# Binding YunG: a design story told one change at a time

YunG is a bacterial protein, and the chain used here may be only one domain of it. The binder is a minibinder of 63 residues. Both the structures and the outcomes below are computed: every claim about binding comes from a model's prediction, and none has been tested at the bench.

Target sequence: MIDVNILEQIFKNCWSIDSSSKWTKENPANGQCGVTSLVLHDLYGGDIVKTWTNDGWHFYLYINGDRIDLTKSQFREPIDYRDNPSSREEAFLDTNMEQYRYLKGSVLTKIVNFFS

Starting binder sequence: QPLDPEEVEELILKIYTNFGGSRERIRRVIKELYEKNKSKFGVSDEELEELLEKVEREVRRRR

Co-folded model of the target and the binder:
């Protein structure tokens, strides 16, 4: 697996208003958890899981006994991770095809550049 | 400058060593990378398939 710190940097450089209407320069991960979980799931497989927060369901990835939550920085408070089962269908309710297509394409391009 | 076939082979190998999951998932990821970035790959669709098969054999042999 690519180093999680490098993955976090790749995604931070890809997140924009085009991947979430809640994006800001000050909180680039805002509203990105569903779409980010879908792209990570495309890359690594594993399980999309969720936990409840004051802002609603929070989606992330669980793979090989590890939790991968690249969008935790959007929250001011610690997350109570319950790792509840979820799905691509549920995560997709948090985004749309255009936002997903944008983020996936942007991330894939940066991955090519990273390994080139 | 587009990646030459040897550089594409090395990129495929790096992806196999860094991404977990099934052979089918990793192959899908590589094909999606290629389709989204064709101008960066100096290989044809057929050459990509040959390189995928070559790397898949090499990865299987190492286990």
């Amino acid at each position: 697996m690519i180093d999680v710190n490098i993955l976090e940097q790749i995604f931070k450089n890809c997140w924009s208003i085009d991947s979430s209407s809640k994006w800001t320069k000050e909180n680039p991960a805002n509203g990105q958890c569903g779409v980010t979980s879908l792209v990570l799931h495309d890359l690594y497989g594993g399980d999309i899981v969720k936990t409840w927060t004051n802002d609603g369901w929070h989606f992330y990835l669980y793979i090989n006994g590890d939790r991968i939550d690249l969008t935790k920085s959007q929250f001011r408070e610690p997350i109570d991770y319950r790792d509840n089962p979820s799905s691509r269908e549920e995560a997709f309710l948090d985004t749309n095809m255009e936002q997903y297509r944008y983020l996936k394409g942007s991330v894939l391009t940066k991955i090519v550049n990273f390994f080139s | 400058q587009p990646l030459d076939p040897e550089e594409v082979e090395e990129l495929i190998l790096k992806i196999y060593t860094n991404f977990g999951g099934s052979r089918e998932r990793i192959r899908r990821v590589i094909k999606e990378l290629y389709e989204k970035n064709k101008s960066k790959f100096g290989v044809s669709d057929e050459e990509l398939e040959e390189l995928l098969e070559k790397v898949e054999r090499e990865v299987r042999r190492r286990r």

The site on the target is mostly helical. I6, L7, I10, L43, L108, I111, V112 and F115 give it a greasy character, K104 adds a positive charge, and the loop residues M1 to D3, G45 and S116 lie at its edges. The starting binder meets it with two helices. On helix 1, L11, K14, I15, N18 and F19 gather around the target's F115. On helix 2, residues from R25 to K40 run past the target's Y44, L43, K104, L108 and V112, and F41 follows in a loop.

Each variant is compared with the parent, meaning the best design so far.

## 1. V29Y and K40H

Q: What happens when two helix 2 residues of the binder change together, V29Y and K40H?

A: This variant is predicted to bind far more weakly, so the parent stays. In the parent, V29 rests against the target's L43 and K40 hydrogen-bonds to N113. The model finds no reliable placement for the variant. Tyrosine is much bulkier than valine and may not fit beside L43, but the pair cannot be separated.

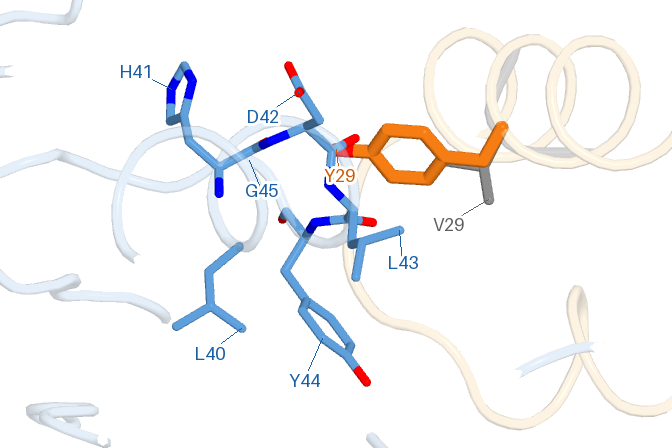
V29Y laid onto the parent's pose, with the old side chain in gray, the new one in orange and the target's L40, H41, D42, L43, Y44 and G45 in blue. Here and below, any dashes link polar atoms that lie close in one sampled model; only those that persist from model to model count as bonds in the text.

## 2. D4N and F19L

Q: D4 sits in a loop of the binder and F19 on helix 1. What do D4N and F19L do together?

A: A large predicted loss, and neither change is kept. D4 has no steady contact with the target, while F19 touches its I2, L43, Y44, I111 and F115. The variant's pose is too uncertain to read new contacts from, so the contacts cannot say which change does the harm.

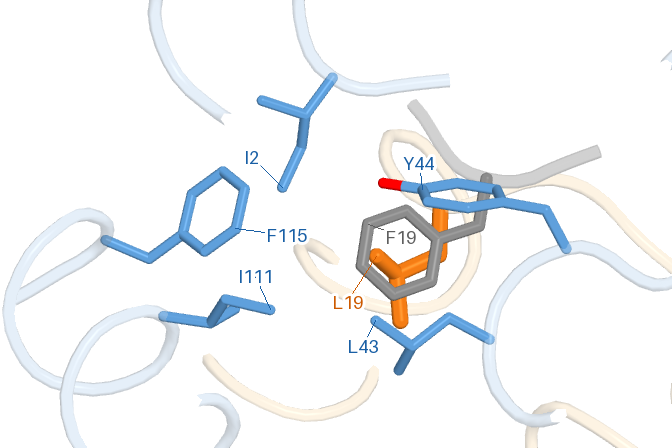
F19L beside the target's I2, L43, Y44, I111 and F115.

## 3. E32S

Q: E32 lies midway along the binder's helix 2. What does E32S do on its own?

A: The predicted effect is strongly negative, and the parent keeps its glutamate. E32 forms a salt bridge with the target's K104. Serine is short and uncharged, so the likely reason is the loss of that charge pairing; the model no longer docks the variant with confidence.

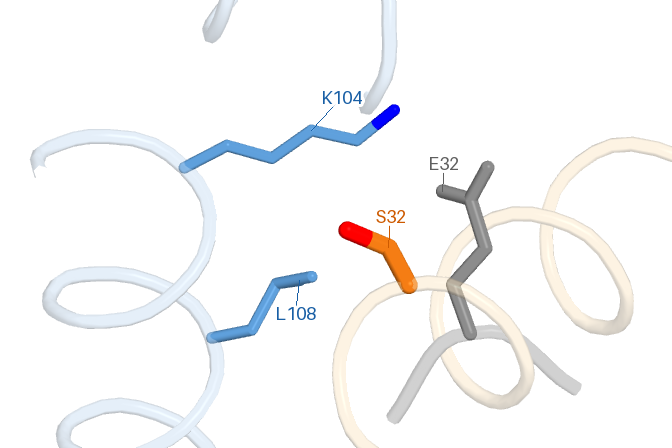
E32S beside the target's K104 and L108.

## 4. R25Q and K40M

Q: Two positively charged residues on helix 2 become neutral, R25Q and K40M. How does the binder fare?

A: It is predicted to bind far more weakly, and the parent is unchanged. R25's side chain hydrogen-bonds to the backbone of the target's H41 and lies against Y44 and G45, while K40 hydrogen-bonds to N113. Losing both charges may hurt, though the two changes share the blame and no dependable pose remains to inspect.

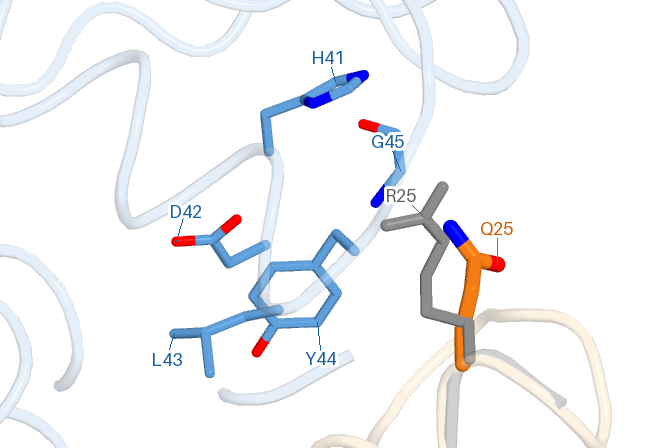
R25Q laid onto the parent's pose, near the target's H41, D42, L43, Y44 and G45.

## 5. K40R

Q: What if K40, near the end of helix 2, keeps its positive charge but becomes arginine, K40R?

A: This variant is predicted to bind more tightly, and it becomes the new parent. The hydrogen bond to the target's N113 survives, and R40 also lies against V112. Arginine's larger side chain may help by adding that contact.

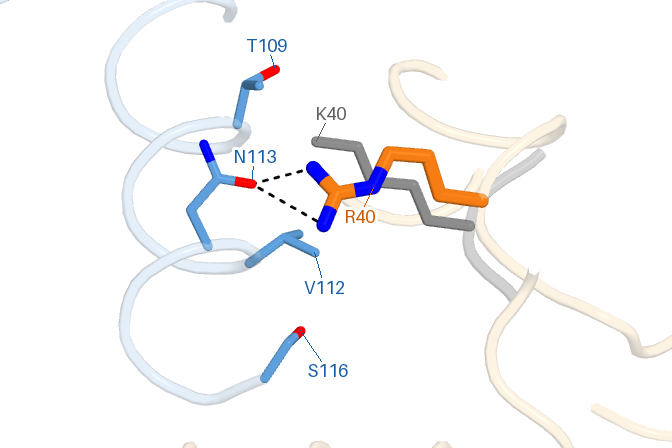
K40R beside the target's T109, V112, N113 and S116.

## 6. I26V, N37Y and F41R

Q: Three changes arrive at once: I26V and N37Y on helix 2, and F41R in the loop after it. What is the result?

A: A large predicted loss; all three are dropped. I26 has no steady target contact. N37 hydrogen-bonds to the target's T109 and touches it, and F41 covers V112. Putting a charge where F41 meets greasy V112 is a plausible problem, but the trio cannot be untangled and the predicted pose is unreliable.

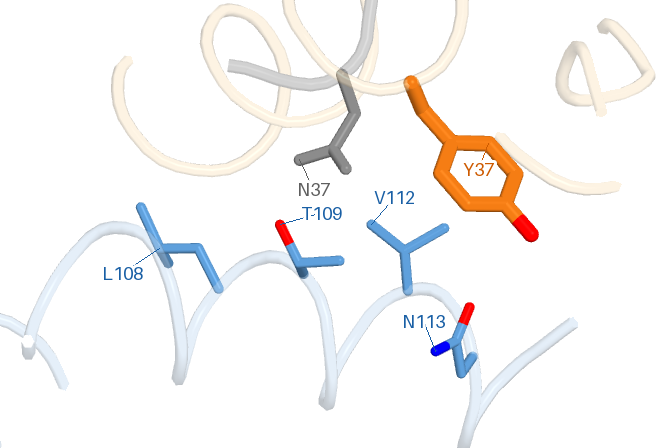
N37Y laid onto the parent's pose, near the target's L108, T109, V112 and N113.

## 7. N18G

Q: N18 sits near the end of the binder's helix 1. What does removing its side chain, N18G, do?

A: The predicted gain is large, and G18 is carried forward. N18 had backbone hydrogen bonds with the target's M1 and I2 and touched I2 and F115; G18 makes only slight contact there. Nearby, F19 gains backbone hydrogen bonds with I2 and Y44, while K14 loses its hydrogen bond to F115's backbone. Glycine's small size may let the chain settle differently, but these contacts do not fully explain so large an effect.

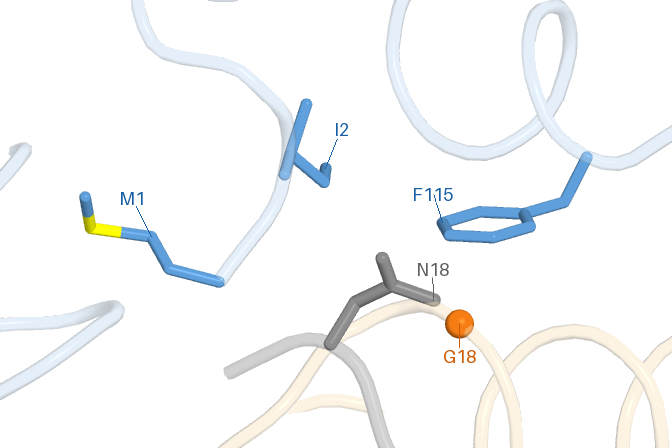
N18G beside the target's M1, I2 and F115.

## 8. F19L and S22T

Q: F19L returns on the new parent, this time with S22T in the loop between the helices. Does the company matter?

A: The pair is predicted to bind more tightly, and both changes are kept. L19 holds its backbone hydrogen bond to the target's Y44 and its contacts with I111 and F115, but gives up those with I2, L43 and Y44. T22, like S22, has no steady contact. Elsewhere, I15 now reaches I111 and E32 reaches L108. Leucine's smaller side chain may allow that resettling, though the gain belongs to the pair.

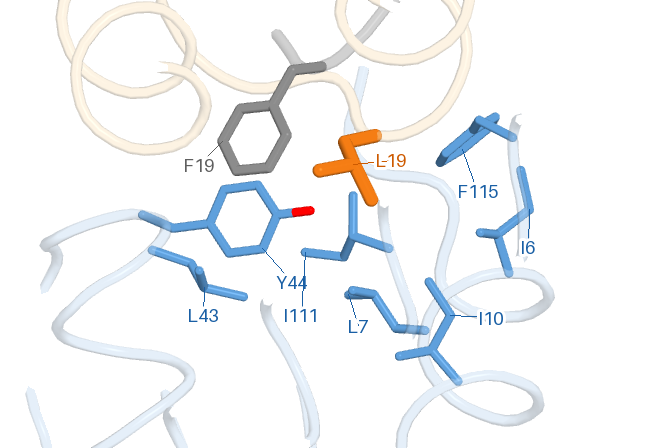
F19L beside the target's I6, L7, I10, L43, Y44, I111 and F115.

## 9. L33I

Q: L33 is a greasy residue in the middle of helix 2. What does the modest swap L33I do alone?

A: It is predicted to bind more weakly, so L33 stays. The leucine touches the target's L108, I111 and V112; the isoleucine keeps only L108. Contacts from E32 to L108 and from N37 to T109 also vanish. Isoleucine is the same size but differently shaped, and may fit this parent less well.

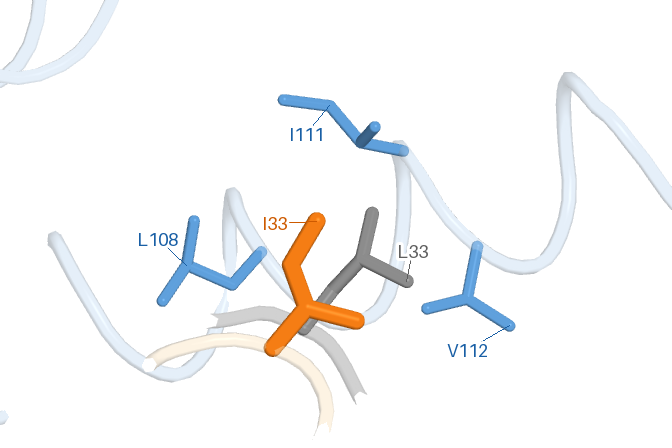
L33I beside the target's L108, I111 and V112.

## 10. L11D, I15L and K36D

Q: L11D and I15L alter helix 1 while K36D alters helix 2. What do they do together?

A: The predicted effect is strongly negative, and the parent stands. L11 and I15 both touch the target's F115, I15 also meets I111, and K36 lies against G105. An acidic residue facing F115 is a poor chemical match, which may explain part of the loss. The model cannot place this variant securely, and the three effects stay mixed.

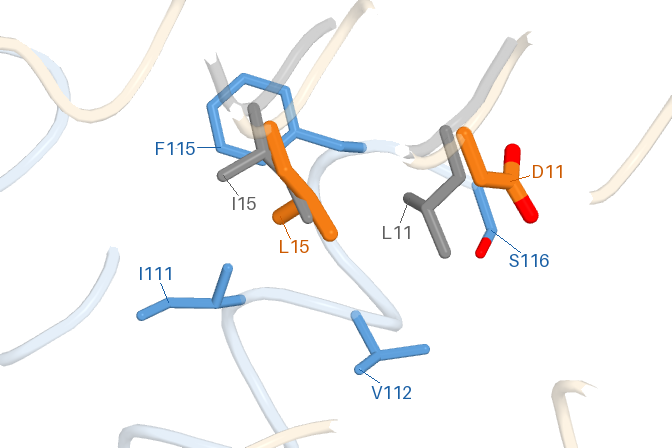
I15L and L11D laid onto the parent's pose, near the target's I111, V112, F115 and S116.

## 11. G21L, R28K and L33I

Q: L33I comes back with G21L in the loop and R28K on helix 2. What happens now?

A: This variant is predicted to bind more tightly, and all three changes join the parent. L21 now covers the target's Y44, K28 makes slight contact with D42, and I33 keeps L108 and I111 but not V112. R25 gains a hydrogen bond to L43's backbone and N37 one to L108's backbone. The greasy surface added by L21 is a plausible help, but no single change can claim the gain.

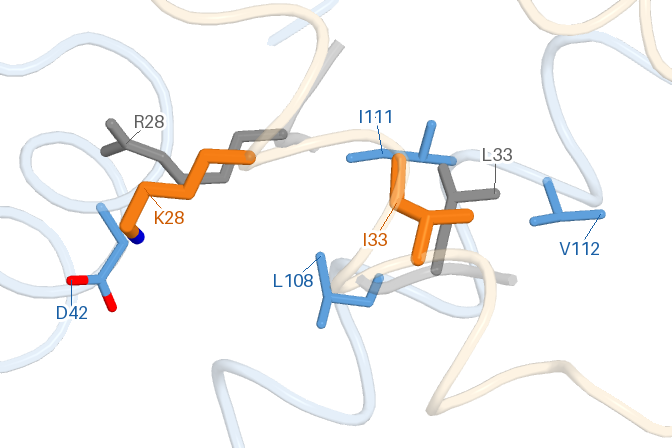
L33I and R28K beside the target's D42, L108, I111 and V112.

## 12. K14F

Q: K14 lies on helix 1. Can an aromatic residue, K14F, replace it?

A: A large predicted loss says no, and K14 remains. The lysine rests against the target's F115. Phenylalanine could in principle meet another ring, yet the model loses confidence in the pose. The loss of lysine's charge and flexible chain may be the cause.

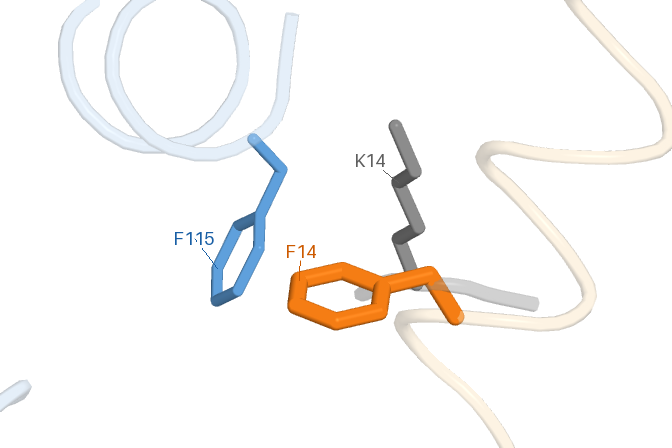
K14F laid onto the parent's pose, near the target's F115.

## 13. K14L and E32Q

Q: K14L on helix 1 and E32Q on helix 2 each remove a charge. How does the pair do?

A: It is predicted to bind far more weakly, and neither change is kept. K14 touches the target's F115, and E32 pairs with K104. Glutamine is close to glutamate in size but cannot form a salt bridge, a likely contributor. K14L may matter too, and no trustworthy pose separates them.

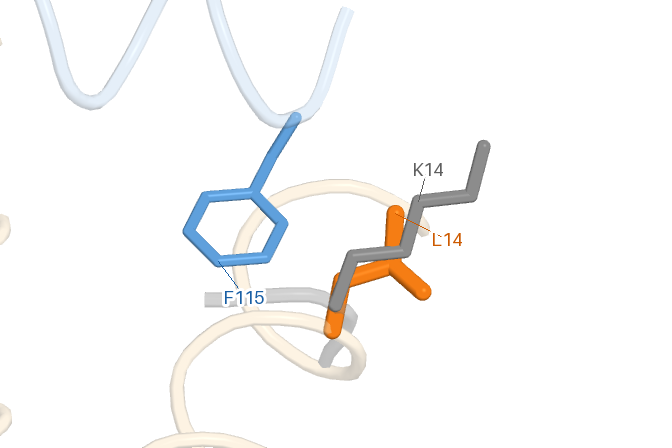
K14L laid onto the parent's pose, near the target's F115.

## 14. R40Q

Q: What does the arginine at position 40 contribute now, judged by R40Q?

A: The predicted effect is about neutral, and the parent keeps R40. The arginine touches the target's V112 and hydrogen-bonds to N113, whereas Q40 only grazes both. Those contacts may therefore count for little in this parent.

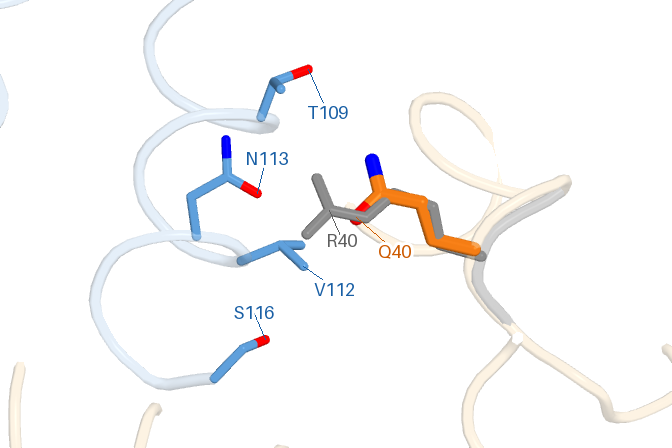
R40Q beside the target's T109, V112, N113 and S116.

## 15. K36E

Q: K36 sits on helix 2. What does reversing its charge, K36E, do?

A: Predicted binding hardly changes, and K36 stays. Both residues touch the target's G105 and L108, which fits the flat result. Hydrogen bonds from R25 to H41's backbone and from K28 to D42's backbone appear, with no clear predicted benefit.

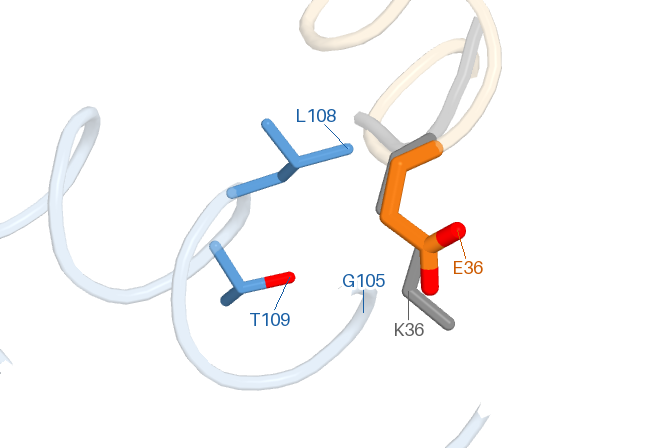
K36E beside the target's G105, L108 and T109.

## 16. E32D

Q: E32D shortens the side chain but keeps its negative charge. Is that enough?

A: It is predicted to bind about as well as the parent, which is retained. D32 still forms the salt bridge with the target's K104 and also touches L108. Preserving the charge is the likely reason so little changes.

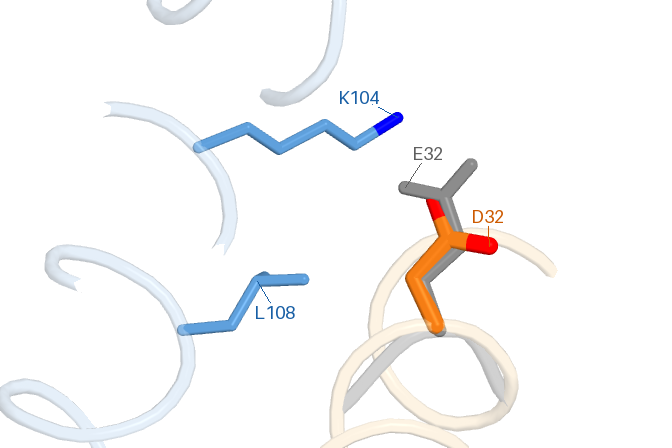
E32D beside the target's K104 and L108.

## 17. L11V and R25W

Q: L11V trims a greasy residue on helix 1, and R25W puts a large ring on helix 2. What is the outcome?

A: A large predicted loss, and the parent holds. L11 touches the target's F115; R25 hydrogen-bonds to the backbone of D42 and L43 and lies against Y44. Tryptophan lacks arginine's charge, which may matter here, but L11V is also present and the pose is not credible.

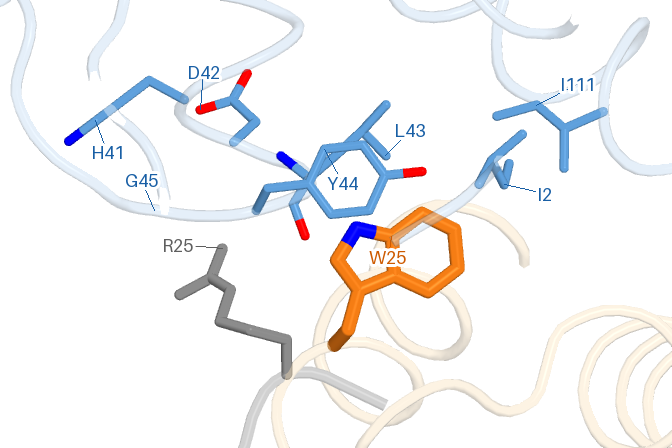
R25W beside the target's I2, H41, D42, L43, Y44, G45 and I111.

## The overall best

The best design is the variant from trial 11, carrying N18G, F19L, G21L, S22T, R28K, L33I and K40R. It is predicted to bind far more tightly than the starting binder, with a confidently modelled interface.

Final binder sequence: QPLDPEEVEELILKIYTGLGLTRERIRKVIKEIYEKNKSRFGVSDEELEELLEKVEREVRRRR

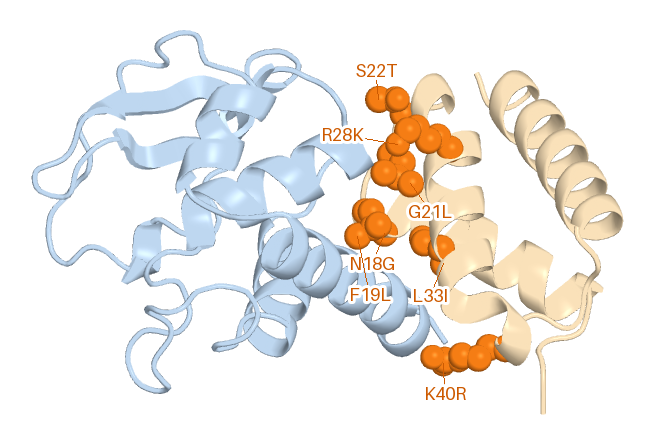
The whole final complex, with the target in pale blue, the binder in pale orange and the side chains that differ from the start as orange spheres.

## What this target wants from a binder

The predictions favor a greasy helix 1 facing the target's F115 and I111, with L11, I15 and L19 in the final design. Acid at 11 appears only in a failed trio, so avoiding it is sensible rather than proven. K14 is best left as lysine: phenylalanine fails alone, and leucine fails alongside E32Q. Glycine at 18 has the clearest support of any change, a large predicted gain on its own.

On helix 2, position 32 wants a negative charge for the target's K104. Aspartate serves about as well as glutamate, serine fails alone, and glutamine fails in a pair. Arginine at 25 looks worth keeping near D42, L43 and Y44, since both replacements fail, though each had a partner. V29, N37 and F41 also merit caution, as their replacements were tested only in failing combinations.

Some positions depend on context. L33I is predicted to hurt alone but belongs to a winning trio; F19L loses with D4N and later gains with S22T in a different parent. Position 36 tolerates lysine or glutamate, and position 40 tolerates arginine or glutamine in the late parent. The safest course is to keep the greasy contacts and the charge facing K104, and to retest small swaps whenever their surroundings change.